# Mutating a minibinder against a STAS domain

How does a small protein grip a surface that is partly oily and partly polar? The site on this STAS domain-containing protein from a Gammaproteobacteria bacterium mixes leucines, alanines and a phenylalanine with serines, amides and acids. A binder must cover the nonpolar groups without stranding polar ones away from water.

Target: MSGIDDADCISAMNSQLSEGAVTRAEIVRTGEARYQVSGDLVFATVPALLQKAAPLLAQSRVVTLDLAAVGHCDSAGLALLLEWVATGASVGQRISFLNIPEALVGIARLSNAESLLPTA

Starting binder, 90 residues: SVENLSEEEANRRLEEKFLKLIKEVEKKFKGKSKKERKKIVKEAMNKLEKEPEYKFAIKKQEKKNPDYKKIMKKLQTTELNLLAELAEKQ

Structure prediction before any mutation:
Amino acid sequence: MSGIDDADCISAMNSQLSEGAVTRAEIVRTGEARYQVSGDLVFATVPALLQKAAPLLAQSRVVTLDLAAVGHCDSAGLALLLEWVATGASVGQRISFLNIPEALVGIARLSNAESLLPTA
Amino acid sequence: SVENLSEEEANRRLEEKFLKLIKEVEKKFKGKSKKERKKIVKEAMNKLEKEPEYKFAIKKQEKKNPDYKKIMKKLQTTELNLLAELAEKQ
């Protein structure tokens, strides 16, 4: 153990990272009141993304969420979008979406929820 | 029976069950008071939470995020309530 140097430790870390693909979702601010969402909007990623987004979205009264970089989606992704709209309405914030993935549109359409998603 | 499933397959089955549950709730909402609708949604969520696929998914995610179950329950409850409100427009 004491014979392991920093190079060996770093190499083990990098090997673990390269072998451990992790489903992710991210949100970043790209302009005034505009944010890009990327990655997967699925059961595994949605709660953490909601937590990350809360302080970012709270900075604006008008919010546009660009979903062009979103990959895989399931009903948790739809639940996330609906939660953002509902939370915004409760505090007088206007939420709009750009580039809603066809997968989410499909799920929304099956549930007659397409009208619940404000588009920019 | 879910202990042998991949996370991906368990999530697919859960998704299918949740979509069916949404349609069940939409049908039950017609003609109901606000109080009755809250009860319908609560019962639907209790039913979902008993599904093996739901328990499997929660177990996997709670190790990474201890608030996971609480947040997902809120998200799905909100979704069910909003869909029920939409059903009244029909």

Every structure and outcome here comes from computation, not experiment. Each candidate mutates the incumbent, the best design so far. Residues are the binder's unless marked as the target's.

## E62Q+I71L

Problem: True or false: E62Q+I71L would cost the binder some predicted binding.

Solution: False; it gains predicted binding and becomes the incumbent. In helix 4, L71 rests against target P47 and Q51, as isoleucine did, while position 62 makes no lasting contact. Leucine's greater helix preference may help, but the contacts leave the gain unexplained.

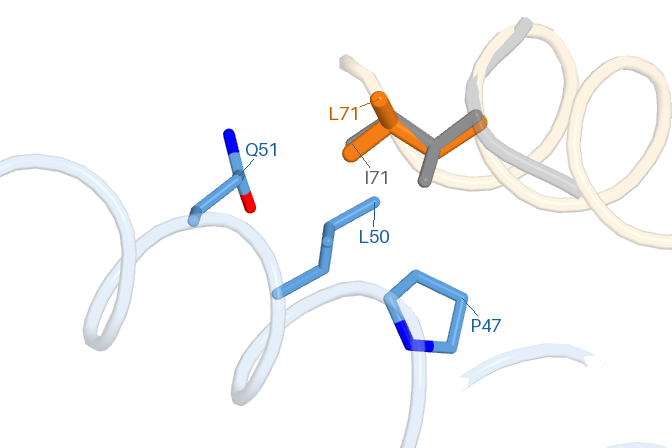
I71L beside target P47, L50 and Q51, with the old side chain gray, the new orange and the target blue. These views use one predicted model apiece and draw its polar contacts as dashes; the description keeps to bonds found in a majority of the models.

## E7M+F18L

Problem: Can E7M+F18L out-bind the incumbent in prediction?

Solution: No, it ties. In helix 1, position 18 trades target S75 for target F43, a plausible partner for leucine. Position 7 stays off the interface.

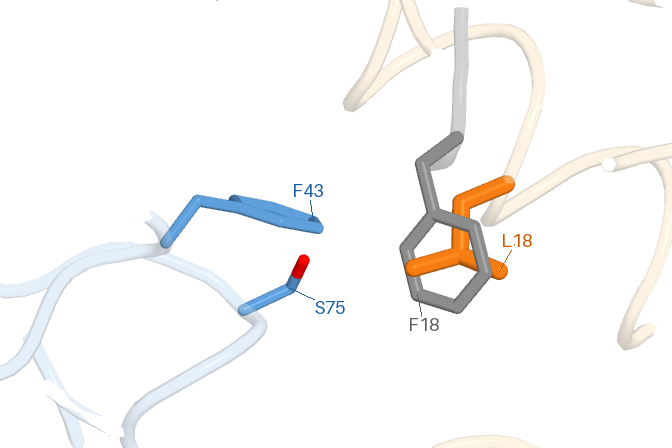
F18L with target F43 and S75.

## I22T+L71Q

Problem: Is I22T+L71Q predicted to improve on the incumbent?

Solution: No, it is a large step backward. Q71 keeps target P47 but loses Q51, and T22 gives up a faint contact with target S111. Both mutations add polarity, which may weaken nonpolar packing.

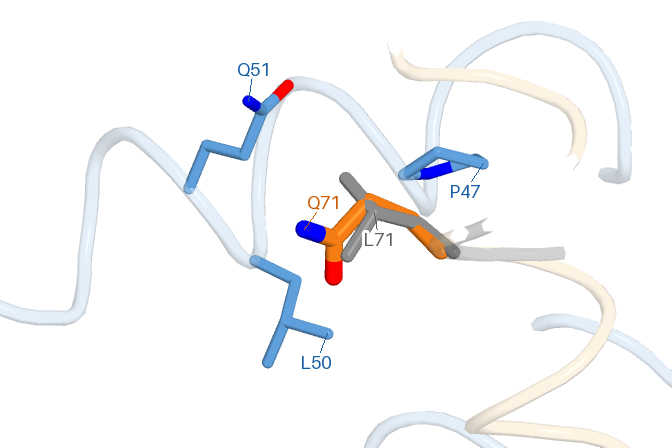
L71Q with target P47, L50 and Q51.

## Q61M+A87K

Problem: True or false: Q61M+A87K would weaken predicted binding.

Solution: False; predicted binding is retained. M61 in helix 3 meets target A44 just as glutamine did. K87 only grazes target L110, S111 and N112, where alanine grazed S111.

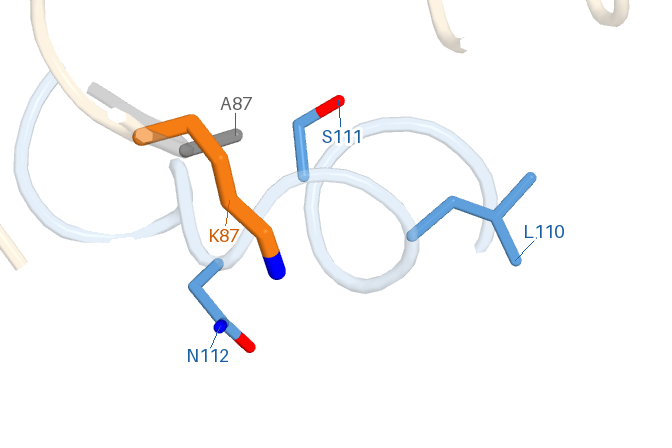
A87K near target L110, S111 and N112.

## E26R+D67L

Problem: Can E26R+D67L bind more tightly than the incumbent in the model?

Solution: No, it falls far short. E26's hydrogen bond to target S111 and D67's to target Q51 both fade to glancing contacts. Replacing these acids also makes the binder more positive, and either effect could contribute.

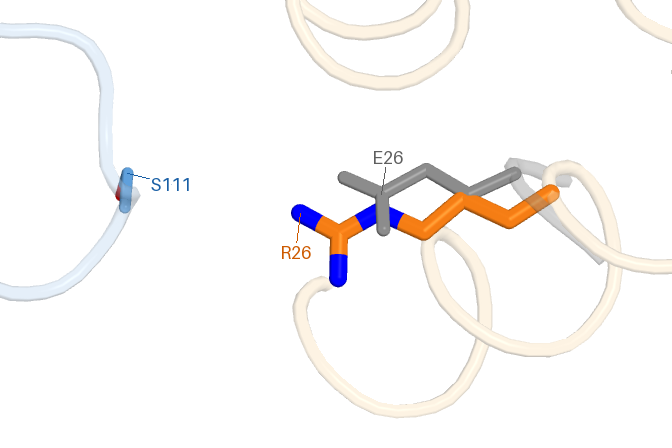
E26R near target S111, with the old binder overlaid on the new pose.

## E15F+L83K

Problem: Would E15F+L83K be a predicted improvement?

Solution: No, a step backward. F15 escapes the like charge of target D74 and reaches I107, but cannot keep glutamate's hydrogen bonds to target S75. K83 gains a hydrogen bond to target S111 while losing leucine's contact with target L78. Either trade may be unfavorable.

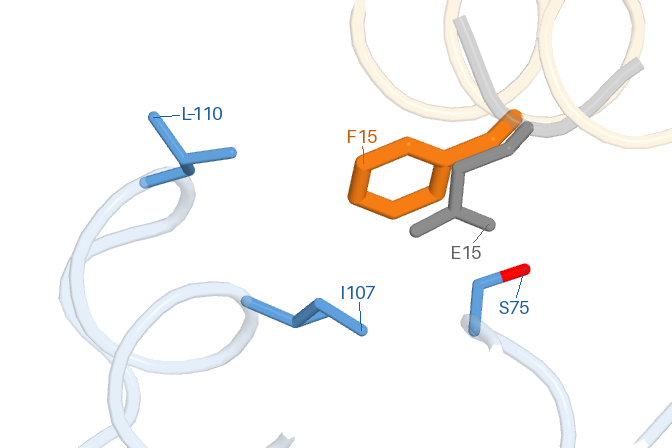
E15F with target S75, I107 and L110, the old binder overlaid on the new pose.

## E8K+F18W

Problem: True or false: E8K+F18W would give up some predicted binding.

Solution: False; predicted binding improves, making this the incumbent. Position 8 stays away from the target, and W18 only brushes target S75, where phenylalanine sat against it. Elsewhere, I22 settles onto target S111, and E26 moves its hydrogen bond from target S111 to N112. The larger ring may reposition helix 1, though neither mutation is tested alone.

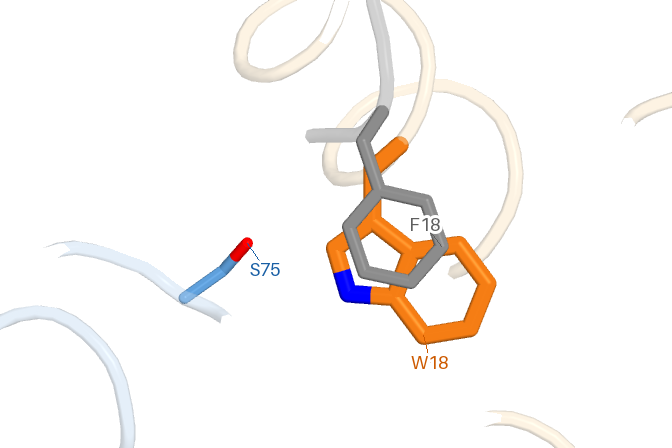
F18W beside target S75.

## D67P+L83Y

Problem: Can D67P+L83Y beat the incumbent's predicted binding?

Solution: No, it draws level. Y83 extends beyond target A113 to L82, S111 and L116, while P67 drops the hydrogen bond to target Q51. That bond may be dispensable, or the wider contact may offset its loss.

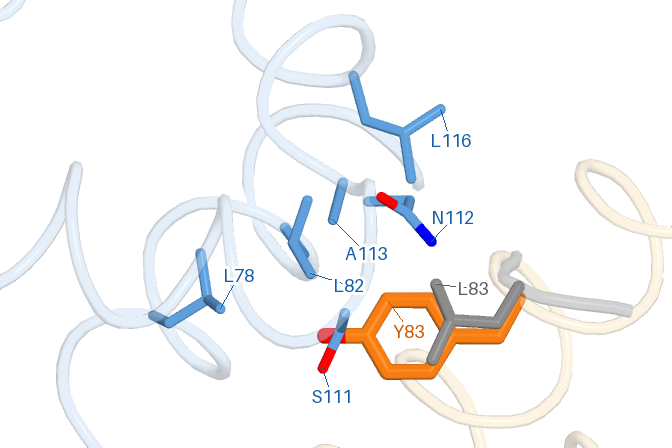
L83Y among target L78, L82, S111, N112, A113 and L116.

## I22V+K74N

Problem: Does the prediction favor I22V+K74N over the incumbent?

Solution: No, they are roughly equal. The smaller V22 still reaches target S111. N74 gives up lysine's salt bridge to target E83, suggesting that this charge pair contributes little.

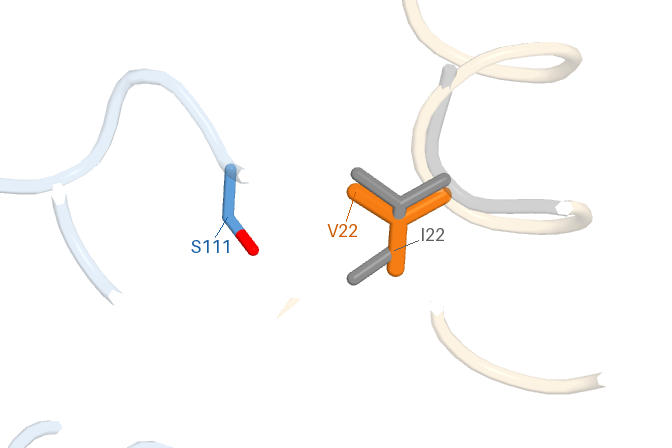
I22V beside target S111.

## L71E+L83I

Problem: True or false: L71E+L83I would lower predicted affinity.

Solution: True, and by a lot. E71 still lies against target P47 and Q51, but partly burying a carboxylate beside proline is probably costly, echoing the L71Q candidate. I83 also loses target A113 and only skims S111.

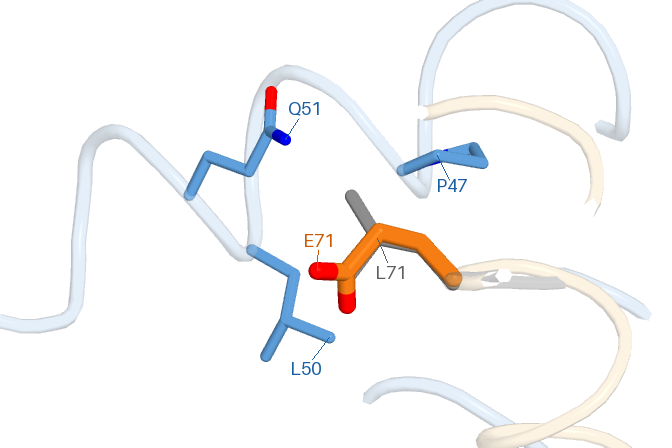
L71E with target P47, L50 and Q51.

## K23E+L82K

Problem: Can K23E+L82K out-bind the incumbent, as computed?

Solution: No, it ties. E23 loses lysine's hydrogen bond to the backbone of target L110, and binder position 82 shifts from target L82 to A86. Both positions appear tolerant.

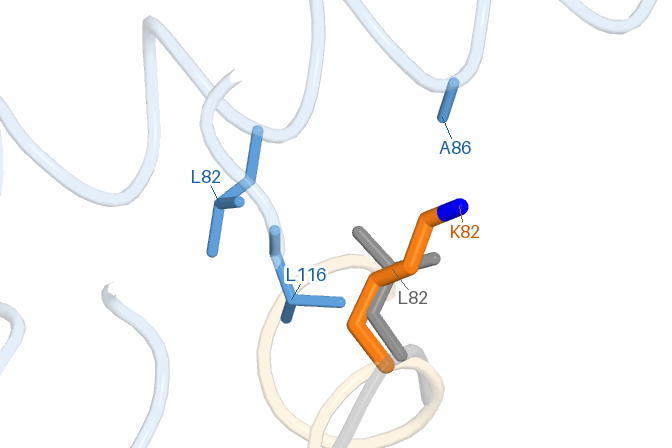
Binder L82K with target L82, A86 and L116.

## K23L+L75M

Problem: Is K23L+L75M expected to be an improvement?

Solution: No, it is about even. Flexible M75 keeps leucine's contacts with target V46, L50, A79 and E83 and adds P47 and L80. L23 swaps a hydrogen bond for packing against target L110 and S111. Broader contact brings no net predicted gain.

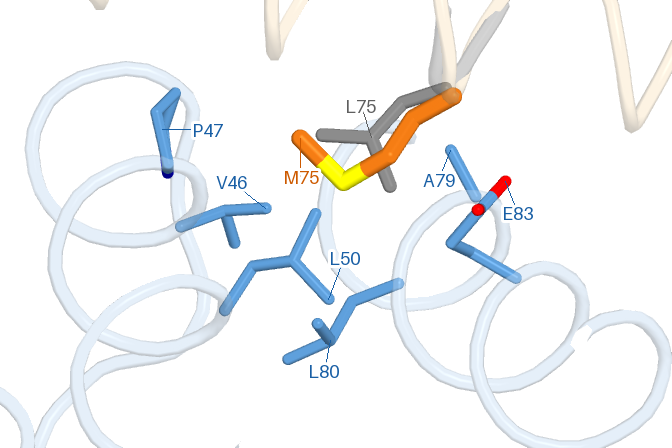
L75M among target V46, P47, L50, A79, L80 and E83.

## E15N+L82H

Problem: True or false: E15N+L82H would sacrifice predicted binding.

Solution: False; it holds steady in the model. N15 preserves the hydrogen bonds to target S75 without a like charge beside target D74. H82 keeps contact with target L82, bonds to its backbone and reaches target A86 and L116. Neither evidently lifts the pair above the incumbent.

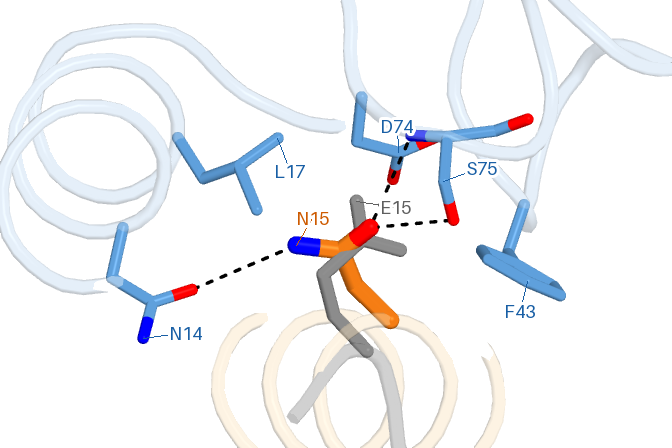
E15N with target F43, D74 and S75, the old binder overlaid on the new pose.

## L83I+L86A

Problem: Can L83I+L86A surpass the incumbent's modelled binding?

Solution: No, it falls short. I83 adds target L82 and S111 to its contact with A113, and A86 still touches target L116, so lost partners do not explain it. Alanine offers less nonpolar surface, and isoleucine's branching may suit helix 4 less well.

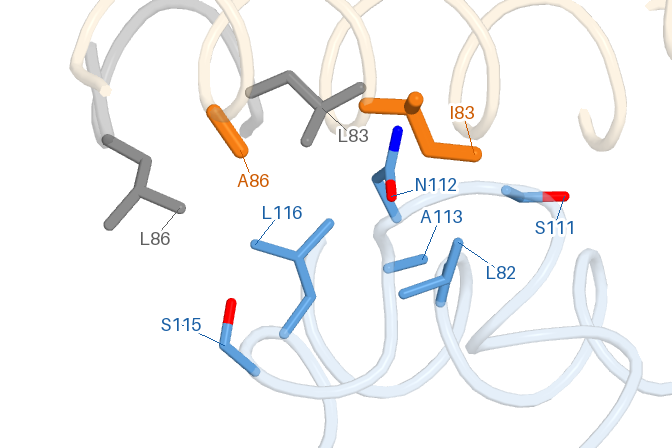
L83I+L86A with target L82, S111, A113 and L116.

## E26S+Y68W

Problem: Would E26S+Y68W improve predicted binding?

Solution: No, it stays roughly equal. Like tyrosine, W68 lies against target F43 and P47 and hydrogen-bonds to the F43 backbone. Short S26 no longer reaches target N112, suggesting that hydrogen bond is optional.

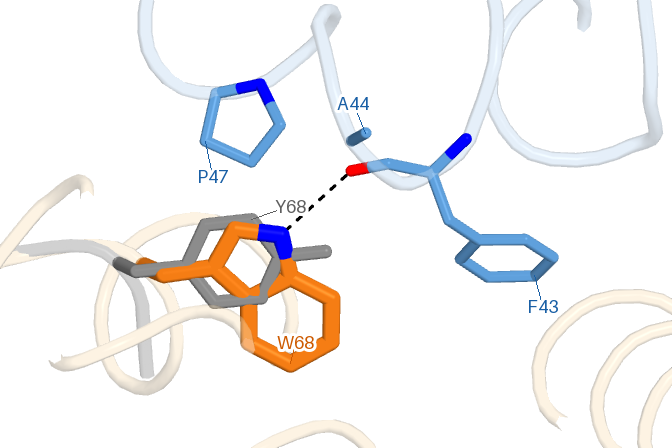
Y68W with target F43, A44 and P47.

## W18Q+Q76V

Problem: True or false: W18Q+Q76V would reduce predicted binding.

Solution: True, the predicted loss is large. Q18 brushes target S75 as tryptophan did, and V76 loses only a faint contact with target F43. However, E15, I22 and E26 all lose interactions with the target, so hydrophobic bulk at 18 may hold helix 1 in place.

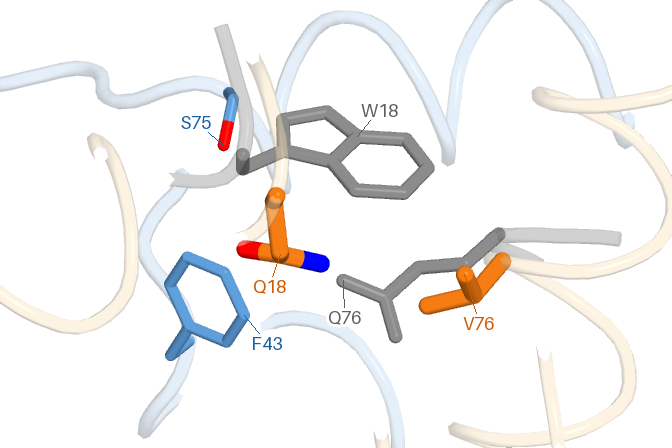
W18Q+Q76V near target F43 and S75.

## M72E+L82Y

Problem: Can M72E+L82Y out-bind the incumbent in prediction?

Solution: No, it falls short. Y82 keeps target L82 and adds L116 and A86, bonding to the A86 backbone. E72 keeps target F43 but loses P47. Since position 82 tolerates lysine and histidine, the charge at 72 is the likelier cause.

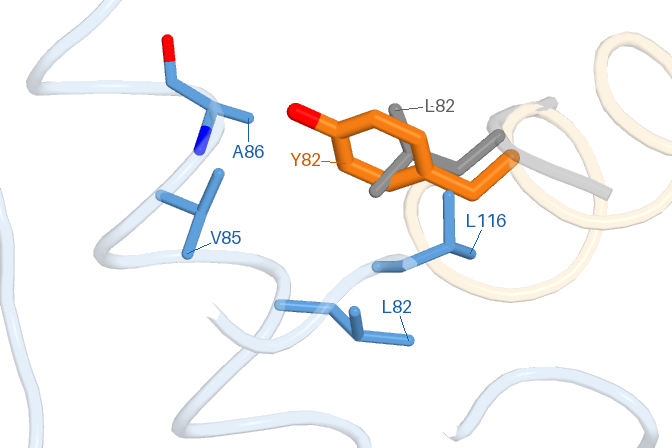
Binder L82Y with target L82, V85, A86 and L116.

## E15Q+K74R

Problem: Is E15Q+K74R a predicted step forward?

Solution: No, it is roughly equal. Q15 removes the like charge near target D74 and keeps the hydrogen bond to the backbone of target S75, though not to its side chain. R74 preserves the salt bridge to target E83.

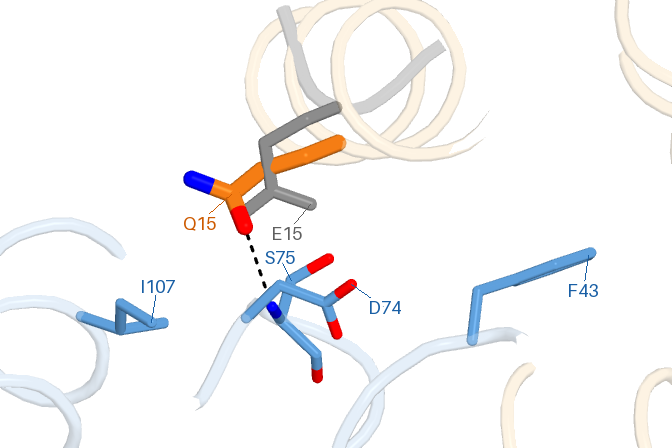
E15Q with target F43, D74, S75 and I107.

## What the target wants

The best design carries E8K+F18W+E62Q+I71L and is predicted to bind far better than the start, with a confidently modelled interface.

Final binder: SVENLSEKEANRRLEEKWLKLIKEVEKKFKGKSKKERKKIVKEAMNKLEKEPEYKFAIKKQQKKNPDYKKLMKKLQTTELNLLAELAEKQ

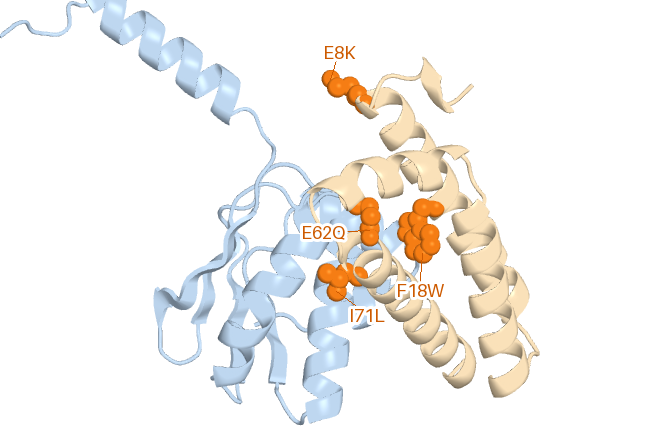
The final complex, with the target pale blue, the binder pale orange and the mutated side chains as orange spheres.

Because mutations come in pairs, individual preferences are inferences. The predictions favor a largely nonpolar face on helix 4 over target F43, V46, P47, L50 and A79: a hydrogen-bonding aromatic at 68, leucine at 71, methionine at 72, and leucine or methionine at 75. Further along, they favor leucine or tyrosine at 83 and leucine at 86, near target A113 and L116.

On helix 1, where L14 covers target F43, they favor a large hydrophobic residue at 18, a nonpolar one at 22 against target S111, and a side chain at 15 that can hydrogen-bond to target S75. Positions 23, 74 and 82 appear flexible.

The predictions argue against polar residues at 18 and 71, an acid at 72, phenylalanine at 15, isoleucine or lysine at 83, and the pairing E26R+D67L. Extra contacts alone do not reliably improve predicted binding.